Scientist: The target is a PemK/MazF family toxin from an Enterobacterales type II toxin-antitoxin system: MTASANQDTSFTPFFPLATPGSIVWTAFHQLAGVPSKYRPALVIANDPESHAVILAYGTSSTKKVFPGEFIIPKSDPDWAMTGLEVDTKFDLGNTVQLHYTSQWFARAPAPKTKIPQPTNPVMGNLTPQAYKDVAVASTQIKK

The starting binder is a nanobody, numbered sequentially along its chain: QVQLQESGGGLVQPGGSLRLSCAASGTSLSSLVVGWYRQAPGKERELVASIIGESYTDYAESVEGRFTISRDNVKNTLYLQMNSLKPEDTAMYYCRDFSRGSWGQGTQVTVSS

Predicted structure:
């Protein structure tokens, strides 16, 4: 009774586990254990056993592109499938593994008026052109 | 921890075929980029073929039309079907899960009369 009344807050898992190539809504920062500063991130891999994803955060800083990086530009003919709002750069050489829970993720933002907010963090996917760019960028990563 | 084990290499005559396999063991992972690399004596390791996402494939120009990469998600195995083999395909072949930086130990392919 008293022990359960003093239970610590636990994080809510999201399902299904995001798949590689998905773009997800991910906290960049933790402030006193509270996730903050959400931004798009590209799922690079997942690990069902630990209920985790490996991802690269997106950035709107697109002036320079270094080896292992690629940009999904607003001019992409399939832009609508990404869920992105601005030109976004991803760095395949800079990844992190995060538990797929409310500790680091939130439901993706509602895409437009009158459309319900998604029930999970997935906001979109890579485009056909972005897959080609991933192929090129992946050859440029040093171990 | 993912461990990768290549098999299917061997000695083959020019024009022959081989099928390489890469079995993953330990933690089973779904990765954006998986592929095959090769390293000939005295040369740097080079990309041969990769799968990005579920079905996007990419091939080195030197093997396009002759090699086919495929994946069996049930068996957690990556394959490289190599047809019309040439002496210049002689190399140690490695599979890689790029998203985790894992390499296999390699399997030798030798194409010689």
């Amino acid at each position: 009774m008293t022990a359960s009344a003093n239970q610590d807050t636990s994080f809510t898992p999201f399902f299904p586990l995001a798949t590689p190539g998905s773009i997800v809504w991910t906290a960049f920062h933790q402030l006193a254990g509270v996730p903050s500063k959400y931004r798009p991130a590209l799922v690079i891999a997942n690990d069902p056993e630990s209920h985790a994803v490996i991802l690269a955060y997106g950035t709107s800083s697109t002036k320079k592109v270094f080896p292992g990086e690629f940009i999904i530009p607003k001019s992409d003919p399939d832009w609508a499938m990404t869920g992105l709002e601005v030109d976004t750069k991803f760095d395949l050489g800079n990844t992190v593994q995060l538990h797929y829970t409310s500790q680091w993720f939130a439901r993706a933002p509602a895409p437009k008026t009158k459309i319900p907010q998604p029930t999970n963090p997935v906001m979109g996917n890579l485009t056909p052109q972005a897959y080609k760019d991933v192929a090129v960028a992946s050859t440029q990563i040093k171990k | 921890q993912v461990q990768l084990q290549e098999s299917g290499g061997g000695l083959v005559q020019p024009g022959g075929s081989l099928r390489l396999s890469c079995a993953a063991s330990g933690t089973s992972l779904s990765s954006l980029v998986v592929g095959w690399y090769r390293q000939a004596p005295g040369k740097e390791r080079e990309l041969v073929a990769s799968i990005i996402g579920e079905s996007y494939t990419d091939y080195a120009e030197s093997v396009e039309g002759r090699f086919t990469i495929s994946r069996d998600n049930v068996k957690n195995t990556l394959y490289l079907q190599m047809n019309s083999l040439k002496p210049e395909d002689t190399a140690m072949y490695y599979c890689r899960d790029f998203s985790r930086g894992s390499w296999g130990q390699g399997t030798q392919v030798t194409v010689s009369s």

How does it sit?

Colleague: Every structure and binding verdict here is a prediction from a modelled interface, with nothing measured. In CDR1, Ser30 and Leu32 form backbone hydrogen bonds with target Asn46 and Ile44. CDR2's Ile52 and Tyr56 lie against the target helix carrying Tyr131, while CDR3's Phe98 meets target Leu92, Ser138 and Ile141.

Scientist: What does p.Ile52Val do? Ile52 rests on target Tyr131, Val134 and Ala135.

Colleague: It is predicted to be beneficial and becomes the running best. Valine keeps those contacts, and the binder's Tyr56 now reaches target Ala135. Perhaps the smaller side chain lets CDR2 settle closer.

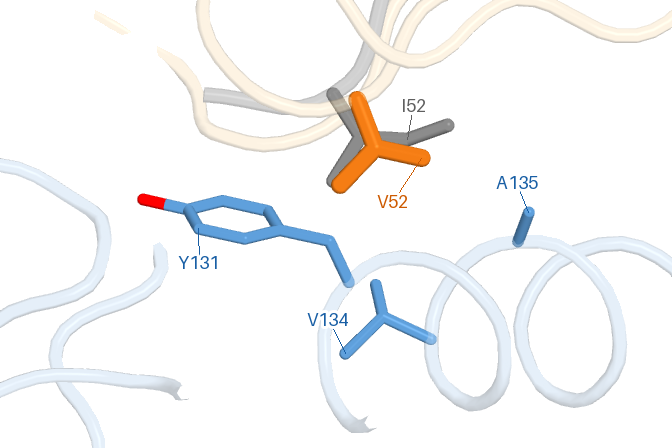
Mutation p.Ile52Val beside target Tyr131, Val134 and Ala135, with the old side chain gray, the new one orange and target residues blue. The close-ups each come from a single predicted structure, whose polar contacts are dashed; the text counts only contacts that most of the models share.

Scientist: And p.Val52Ile/p.Tyr56Phe? Both residues touch target Tyr131 and Ala135; Val52 also meets Val134, and Tyr56 meets Lys132.

Colleague: That comes out behind in the prediction. Ile52 keeps the same partners, but Phe56 lacks the Ala135 contact. Restoring isoleucine could explain this, so we can't single out the missing hydroxyl.

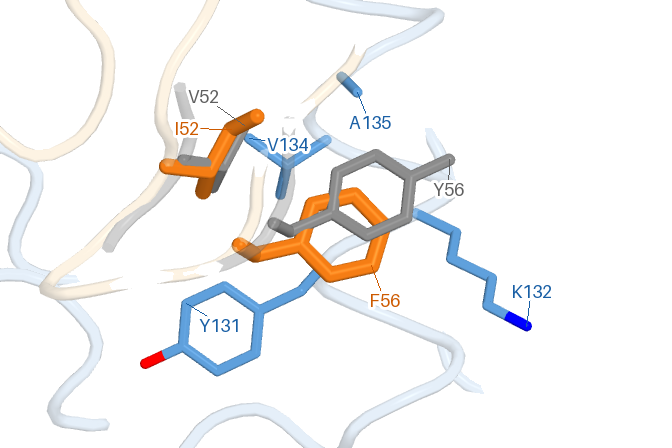
Mutations p.Val52Ile/p.Tyr56Phe with target Tyr131, Lys132, Val134 and Ala135.

Scientist: How about p.Leu32Lys? Leu32 sits among target Pro20, Ile44, Leu126, Tyr131 and Val134.

Colleague: It is predicted to diminish binding sharply. No reliable bound arrangement emerges, probably because burying a charge in that hydrophobic pocket is costly.

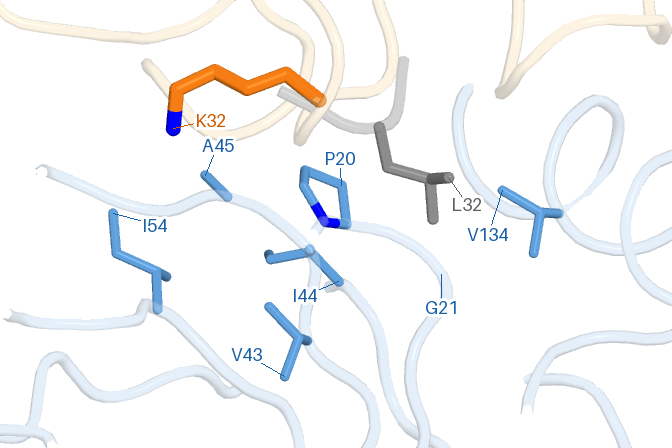
Mutation p.Leu32Lys overlaid on the earlier pose, near target Pro20, Ile44 and Val134.

Scientist: Take p.Ser99Asp/p.Arg100Gln in CDR3. Ser99 touches target Ile44 and hydrogen-bonds to its backbone; Arg100 bonds to target Asn46's backbone and leans on Ile54.

Colleague: The pair is expected to hurt badly, and the binder's placement becomes uncertain. Aspartate may suit the nonpolar Ile44 poorly, and glutamine lacks arginine's reach and charge. Either could be responsible.

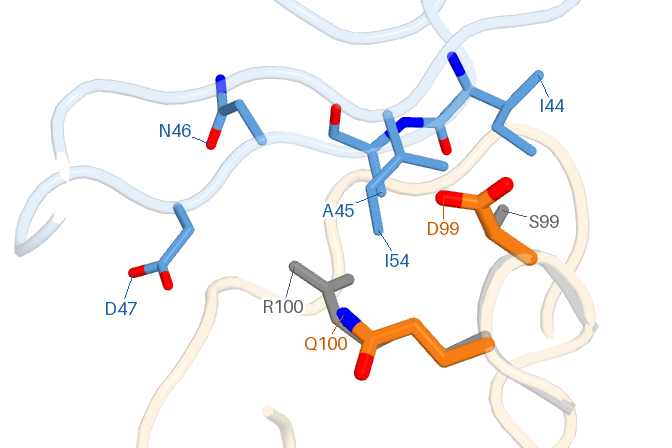
Mutations p.Ser99Asp/p.Arg100Gln overlaid on the earlier pose, near target Ile44, Asn46 and Ile54.

Scientist: What about p.Ser31Arg/p.Tyr56Glu/p.Arg100Thr? Ser31 grazes target Pro20, Ile44 and Ala45, Tyr56 lies on the helix, and Arg100 holds target Asn46 and Ile54.

Colleague: This is predicted to be very harmful, again without a trustworthy pose. Removing both an aromatic ring and arginine's hydrogen bond plausibly weakens separate parts of the interface, though the mutations' shares are unknown.

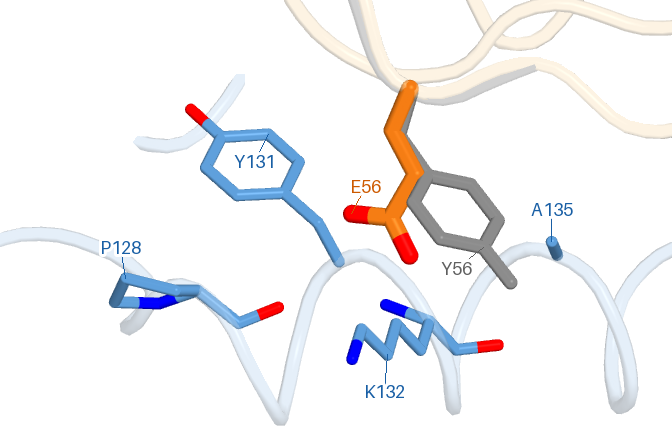
Mutation p.Tyr56Glu overlaid on the earlier pose, near target Tyr131, Lys132 and Ala135.

Scientist: Consider p.Val34Met/p.Gly101Phe. Neither original residue has a lasting contact with the target.

Colleague: The design is predicted to boost binding, and both mutations join the running best. Phe101 lies against target Gly93, Ile141 and Lys143, while Met34 makes no consistent contact. The ring plausibly covers unused surface, but methionine could contribute from within the nanobody.

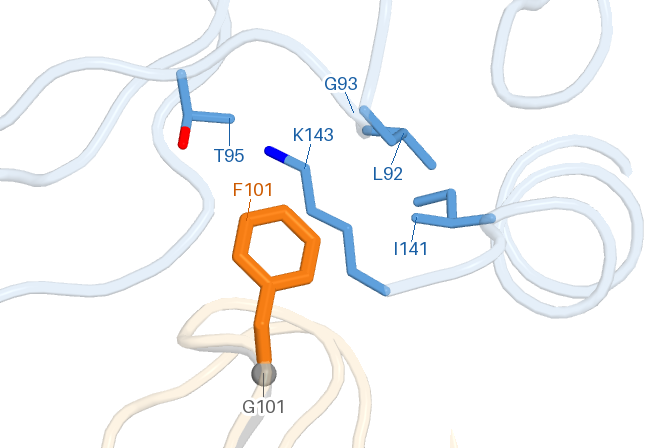
Mutation p.Gly101Phe with target Gly93, Ile141 and Lys143.

Scientist: How does p.Gly26Gln/p.Ser31Gly fare? Gly26 only brushes target Glu49, and Ser31 skims target Pro20, Ile44 and Ala45.

Colleague: It is predicted to be deleterious. The new residues make only faint contacts, and Ser30 loses its backbone bond to target Asn46. Moving a glycine within CDR1 may alter the loop's shape or flexibility.

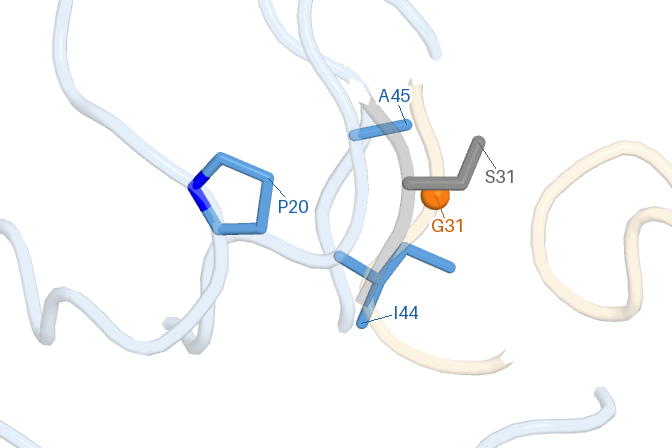
Mutation p.Ser31Gly with target Pro20, Ile44 and Ala45.

Scientist: And p.Val52Ile/p.Phe101Gln? Val52 sits on the helix, and Phe101 covers target Gly93, Ile141 and Lys143.

Colleague: That is expected to hurt. Gln101 scarcely reaches target Leu92, Ile141 and Lys143. Ile52 keeps its partners, but Tyr56 loses target Ala135, a contact also missing in the earlier isoleucine designs. Both mutations may loosen the packing.

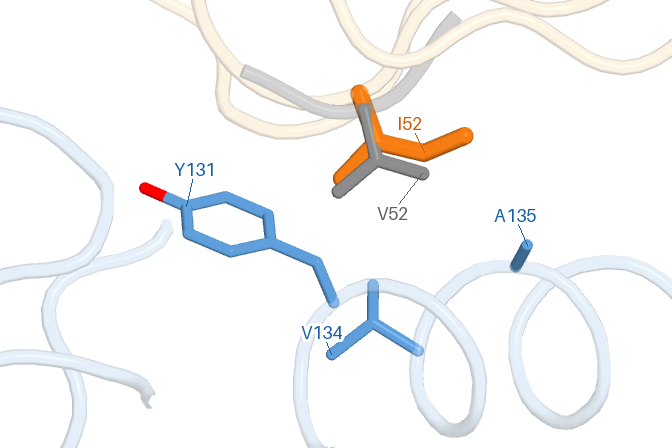
Mutation p.Val52Ile with target Tyr131, Val134 and Ala135.

Scientist: What happens with p.Ser30Thr/p.Phe98Leu/p.Arg100Asp? Ser30 bonds to target Asn46 through backbone and side chain, Phe98 now rests on target Ser138, and Arg100 holds target Asn46 and Ile54.

Colleague: It comes out far behind in the prediction. Thr30 keeps only the backbone bond, Leu98 meets target Leu92 and Ile141 instead, and Asp100 disengages. The binder's Arg96 and Ser99 lose their bonds to the backbones of target Lys143 and Ile44. CDR3 seems to loosen, though no single mutation is isolated.

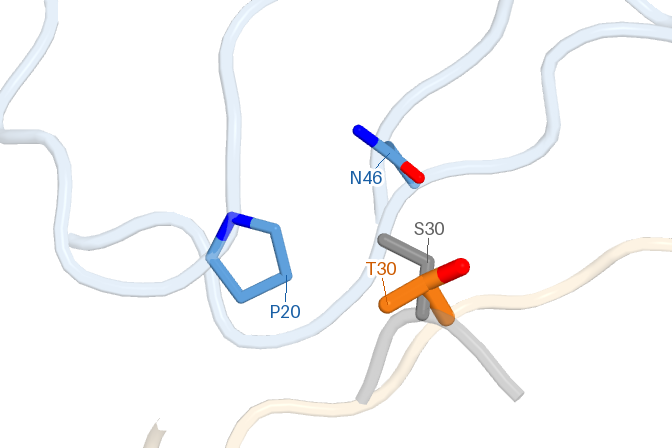
Mutation p.Ser30Thr with target Pro20 and Asn46.

Scientist: Suppose we take p.Val33Tyr. Val33 touches target Ser138.

Colleague: It is predicted to be strongly deleterious. Tyrosine reaches target Ile44, Leu92, Ser138 and Ile141, even bonding to Leu92's backbone. But Ser30 and Ser99 lose their bonds to the target backbone, and Tyr56 leaves target Ala135. The ring probably wedges its neighbours away, so extra local contacts come at a price.

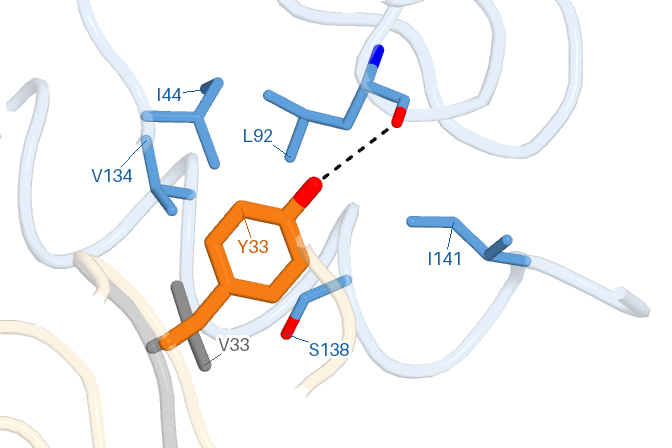
Mutation p.Val33Tyr with target Ile44, Leu92, Ser138 and Ile141.

Scientist: What about p.Arg100Glu alone, replacing the arginine that contacts target Asn46 and Ile54?

Colleague: It is predicted to diminish binding greatly. Glu100 finds no stable partner, Arg96 loses its bond to target Lys143, and Ser99 leaves target Ile44. Arginine appears to anchor the loop. Glutamate cannot donate its hydrogen bond and may be repelled by nearby target Asp47.

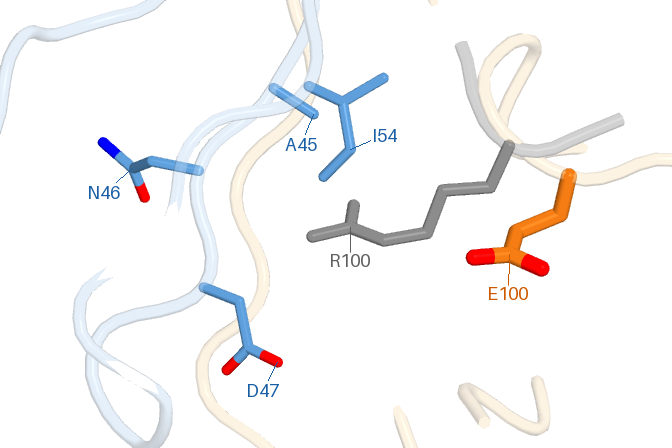
Mutation p.Arg100Glu with target Asn46, Asp47 and Ile54.

Scientist: And p.Phe101Val, where the ring spans target Gly93, Ile141 and Lys143?

Colleague: That is expected to hurt a great deal. Valine retains only target Lys143, and Ser99 loses its bond to target Ile44. Being hydrophobic is evidently insufficient; this patch seems to need a broad side chain.

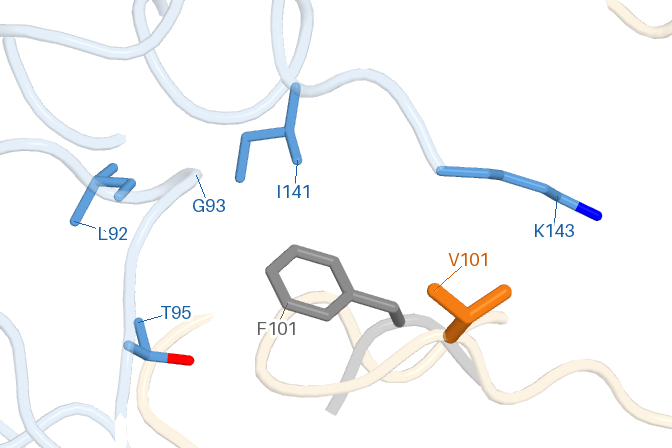
Mutation p.Phe101Val with target Gly93, Ile141 and Lys143.

Scientist: How about p.Ser28Asp/p.Ser31Arg? Ser28 brushes target Pro48, and Ser31 lightly meets target Pro20, Ile44 and Ala45.

Colleague: The design is predicted to be harmful. Both new residues stay just as peripheral, while contacts shuffle elsewhere: Leu32 trades target Val134 for Tyr131, Tyr56 loses target Ala135, and Arg100 gains a bond to target Gln97. These shifts don't clearly explain the result.

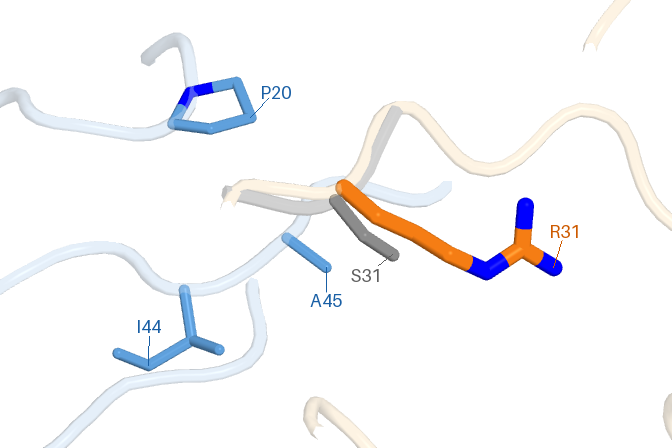
Mutation p.Ser31Arg with target Pro20, Ile44 and Ala45.

Scientist: What of p.Ser30Asn/p.Ser99Ala? Ser30 hydrogen-bonds to target Asn46, and Ser99 both touches and bonds to target Ile44.

Colleague: It is predicted to be neutral, so the running best stays. Asn30 keeps the bonds and adds packing against Asn46; Ala99 still touches Ile44 but loses the hydrogen bond. A gain and a loss may cancel, or neither may matter much.

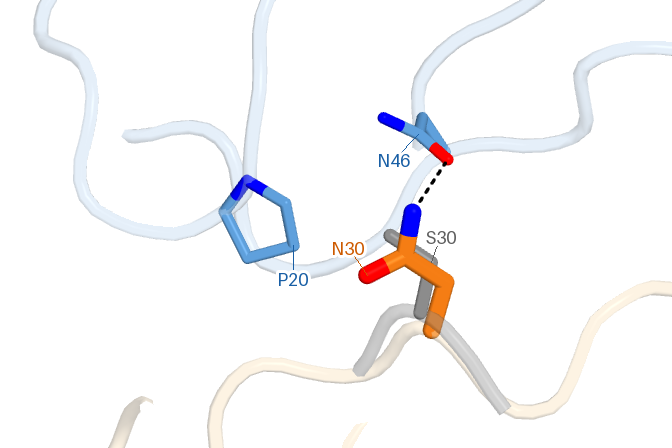
Mutation p.Ser30Asn with target Pro20 and Asn46.

Scientist: And p.Leu32Trp/p.Ser99Met? Leu32 fills the pocket of target Pro20, Ile44, Leu126 and Val134. Both it and Ser99 bond to Ile44's backbone.

Colleague: This is predicted to be highly deleterious. Trp32 additionally reaches target Gly21, Leu42 and Tyr131, and Met99 reaches target Leu92, but the binder shifts. Both bonds to Ile44 disappear, as do Ser30's backbone bond and Arg96's bond. The combined bulk probably prevents close backbone pairing.

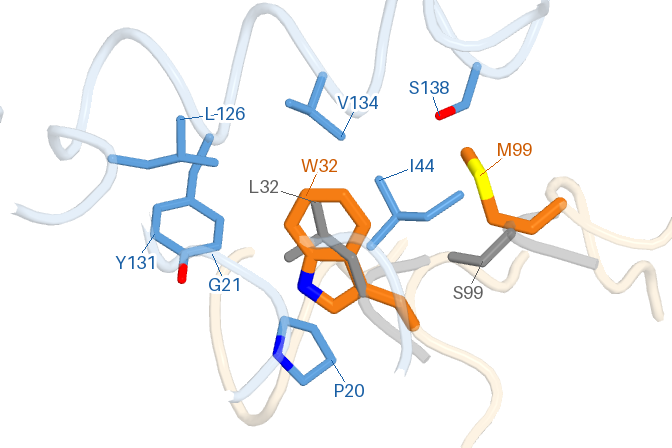
Mutations p.Leu32Trp/p.Ser99Met with target Pro20, Gly21, Ile44, Leu126, Tyr131 and Val134.

Scientist: What does p.Ser30Asn/p.Val33Ser/p.Ser99Ala do? The original residues contact target Asn46, Ser138 and Ile44, respectively.

Colleague: It comes out ahead in the prediction, and all three mutations enter the running best. Asn30 and Ala99 behave as before, while Ser33 hydrogen-bonds to target Ser138. Phe98 gains target Thr139, and Phe101 gains target Leu92. Since the other two mutations together were neutral, p.Val33Ser makes the difference in this background, probably by offering a small polar partner where tyrosine crowded the interface.

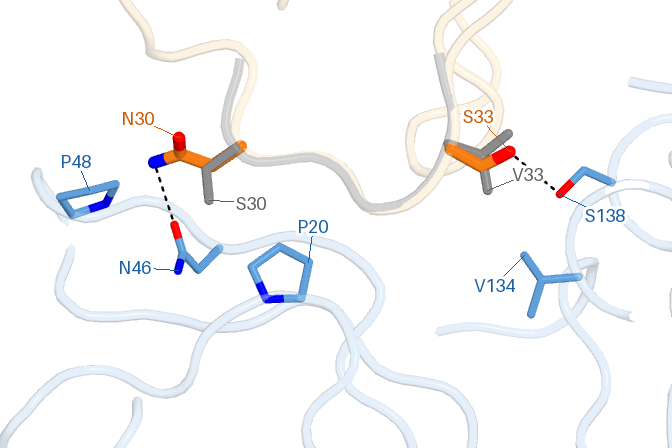
Mutations p.Ser30Asn/p.Val33Ser with target Pro20, Asn46 and Ser138.

Scientist: What about p.Phe101Val in this background? Phe101 now covers target Leu92, Gly93, Ile141 and Lys143.

Colleague: It is predicted to diminish binding, though less steeply than before. Valine again keeps only target Lys143, and Arg96 and Arg100 lose their bonds to the target backbone. The ring may help position the whole loop.

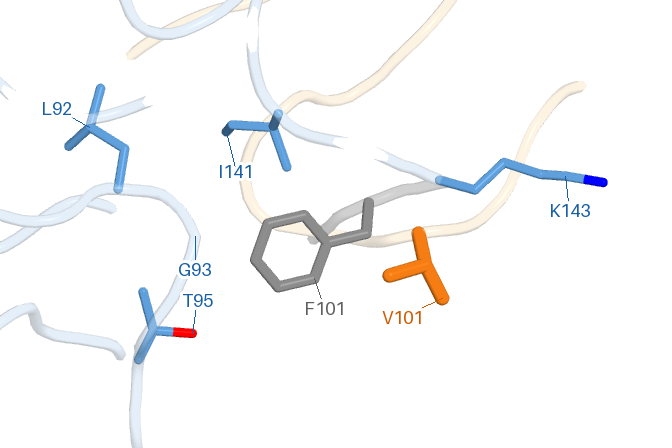
Mutation p.Phe101Val with target Leu92, Gly93, Ile141 and Lys143.

Scientist: Which design is best overall?

Colleague: The one carrying p.Ser30Asn/p.Val33Ser/p.Val34Met/p.Ile52Val/p.Ser99Ala/p.Gly101Phe. It comes out far ahead of the start in the prediction, with a confidently modelled interface.

Its sequence is: QVQLQESGGGLVQPGGSLRLSCAASGTSLNSLSMGWYRQAPGKERELVASIVGESYTDYAESVEGRFTISRDNVKNTLYLQMNSLKPEDTAMYYCRDFARFSWGQGTQVTVSS

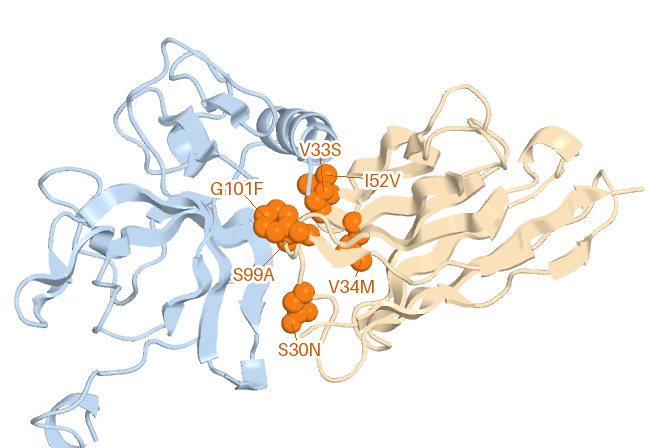
The whole final complex, target pale blue and binder pale orange, with side chains that differ from the start as orange spheres.

Scientist: So what does this target want from a binder?

Colleague: The predictions favor close backbone pairing of binder positions 30 and 32 with target Asn46 and Ile44. They favor serine or asparagine at 30, leucine in the hydrophobic pocket at 32, and a small hydrogen-bonding serine at 33, facing target Ser138. Against the helix, valine at 52 is preferred to isoleucine, alongside Tyr56.

In CDR3, they favor a small residue at 99, arginine at 100 to reach target Asn46's backbone, and a broad phenylalanine at 101 over target Leu92, Gly93, Ile141 and Lys143. Arg96 and Phe98 also contact the target, though neither is tested alone, and Met34's contribution remains unknown.

They argue against lysine at 32, tyrosine at 33, combined bulk at 32 and 99, acidic residues at 100, and valine at 101. Added contacts look worthwhile only when the backbone pairing survives.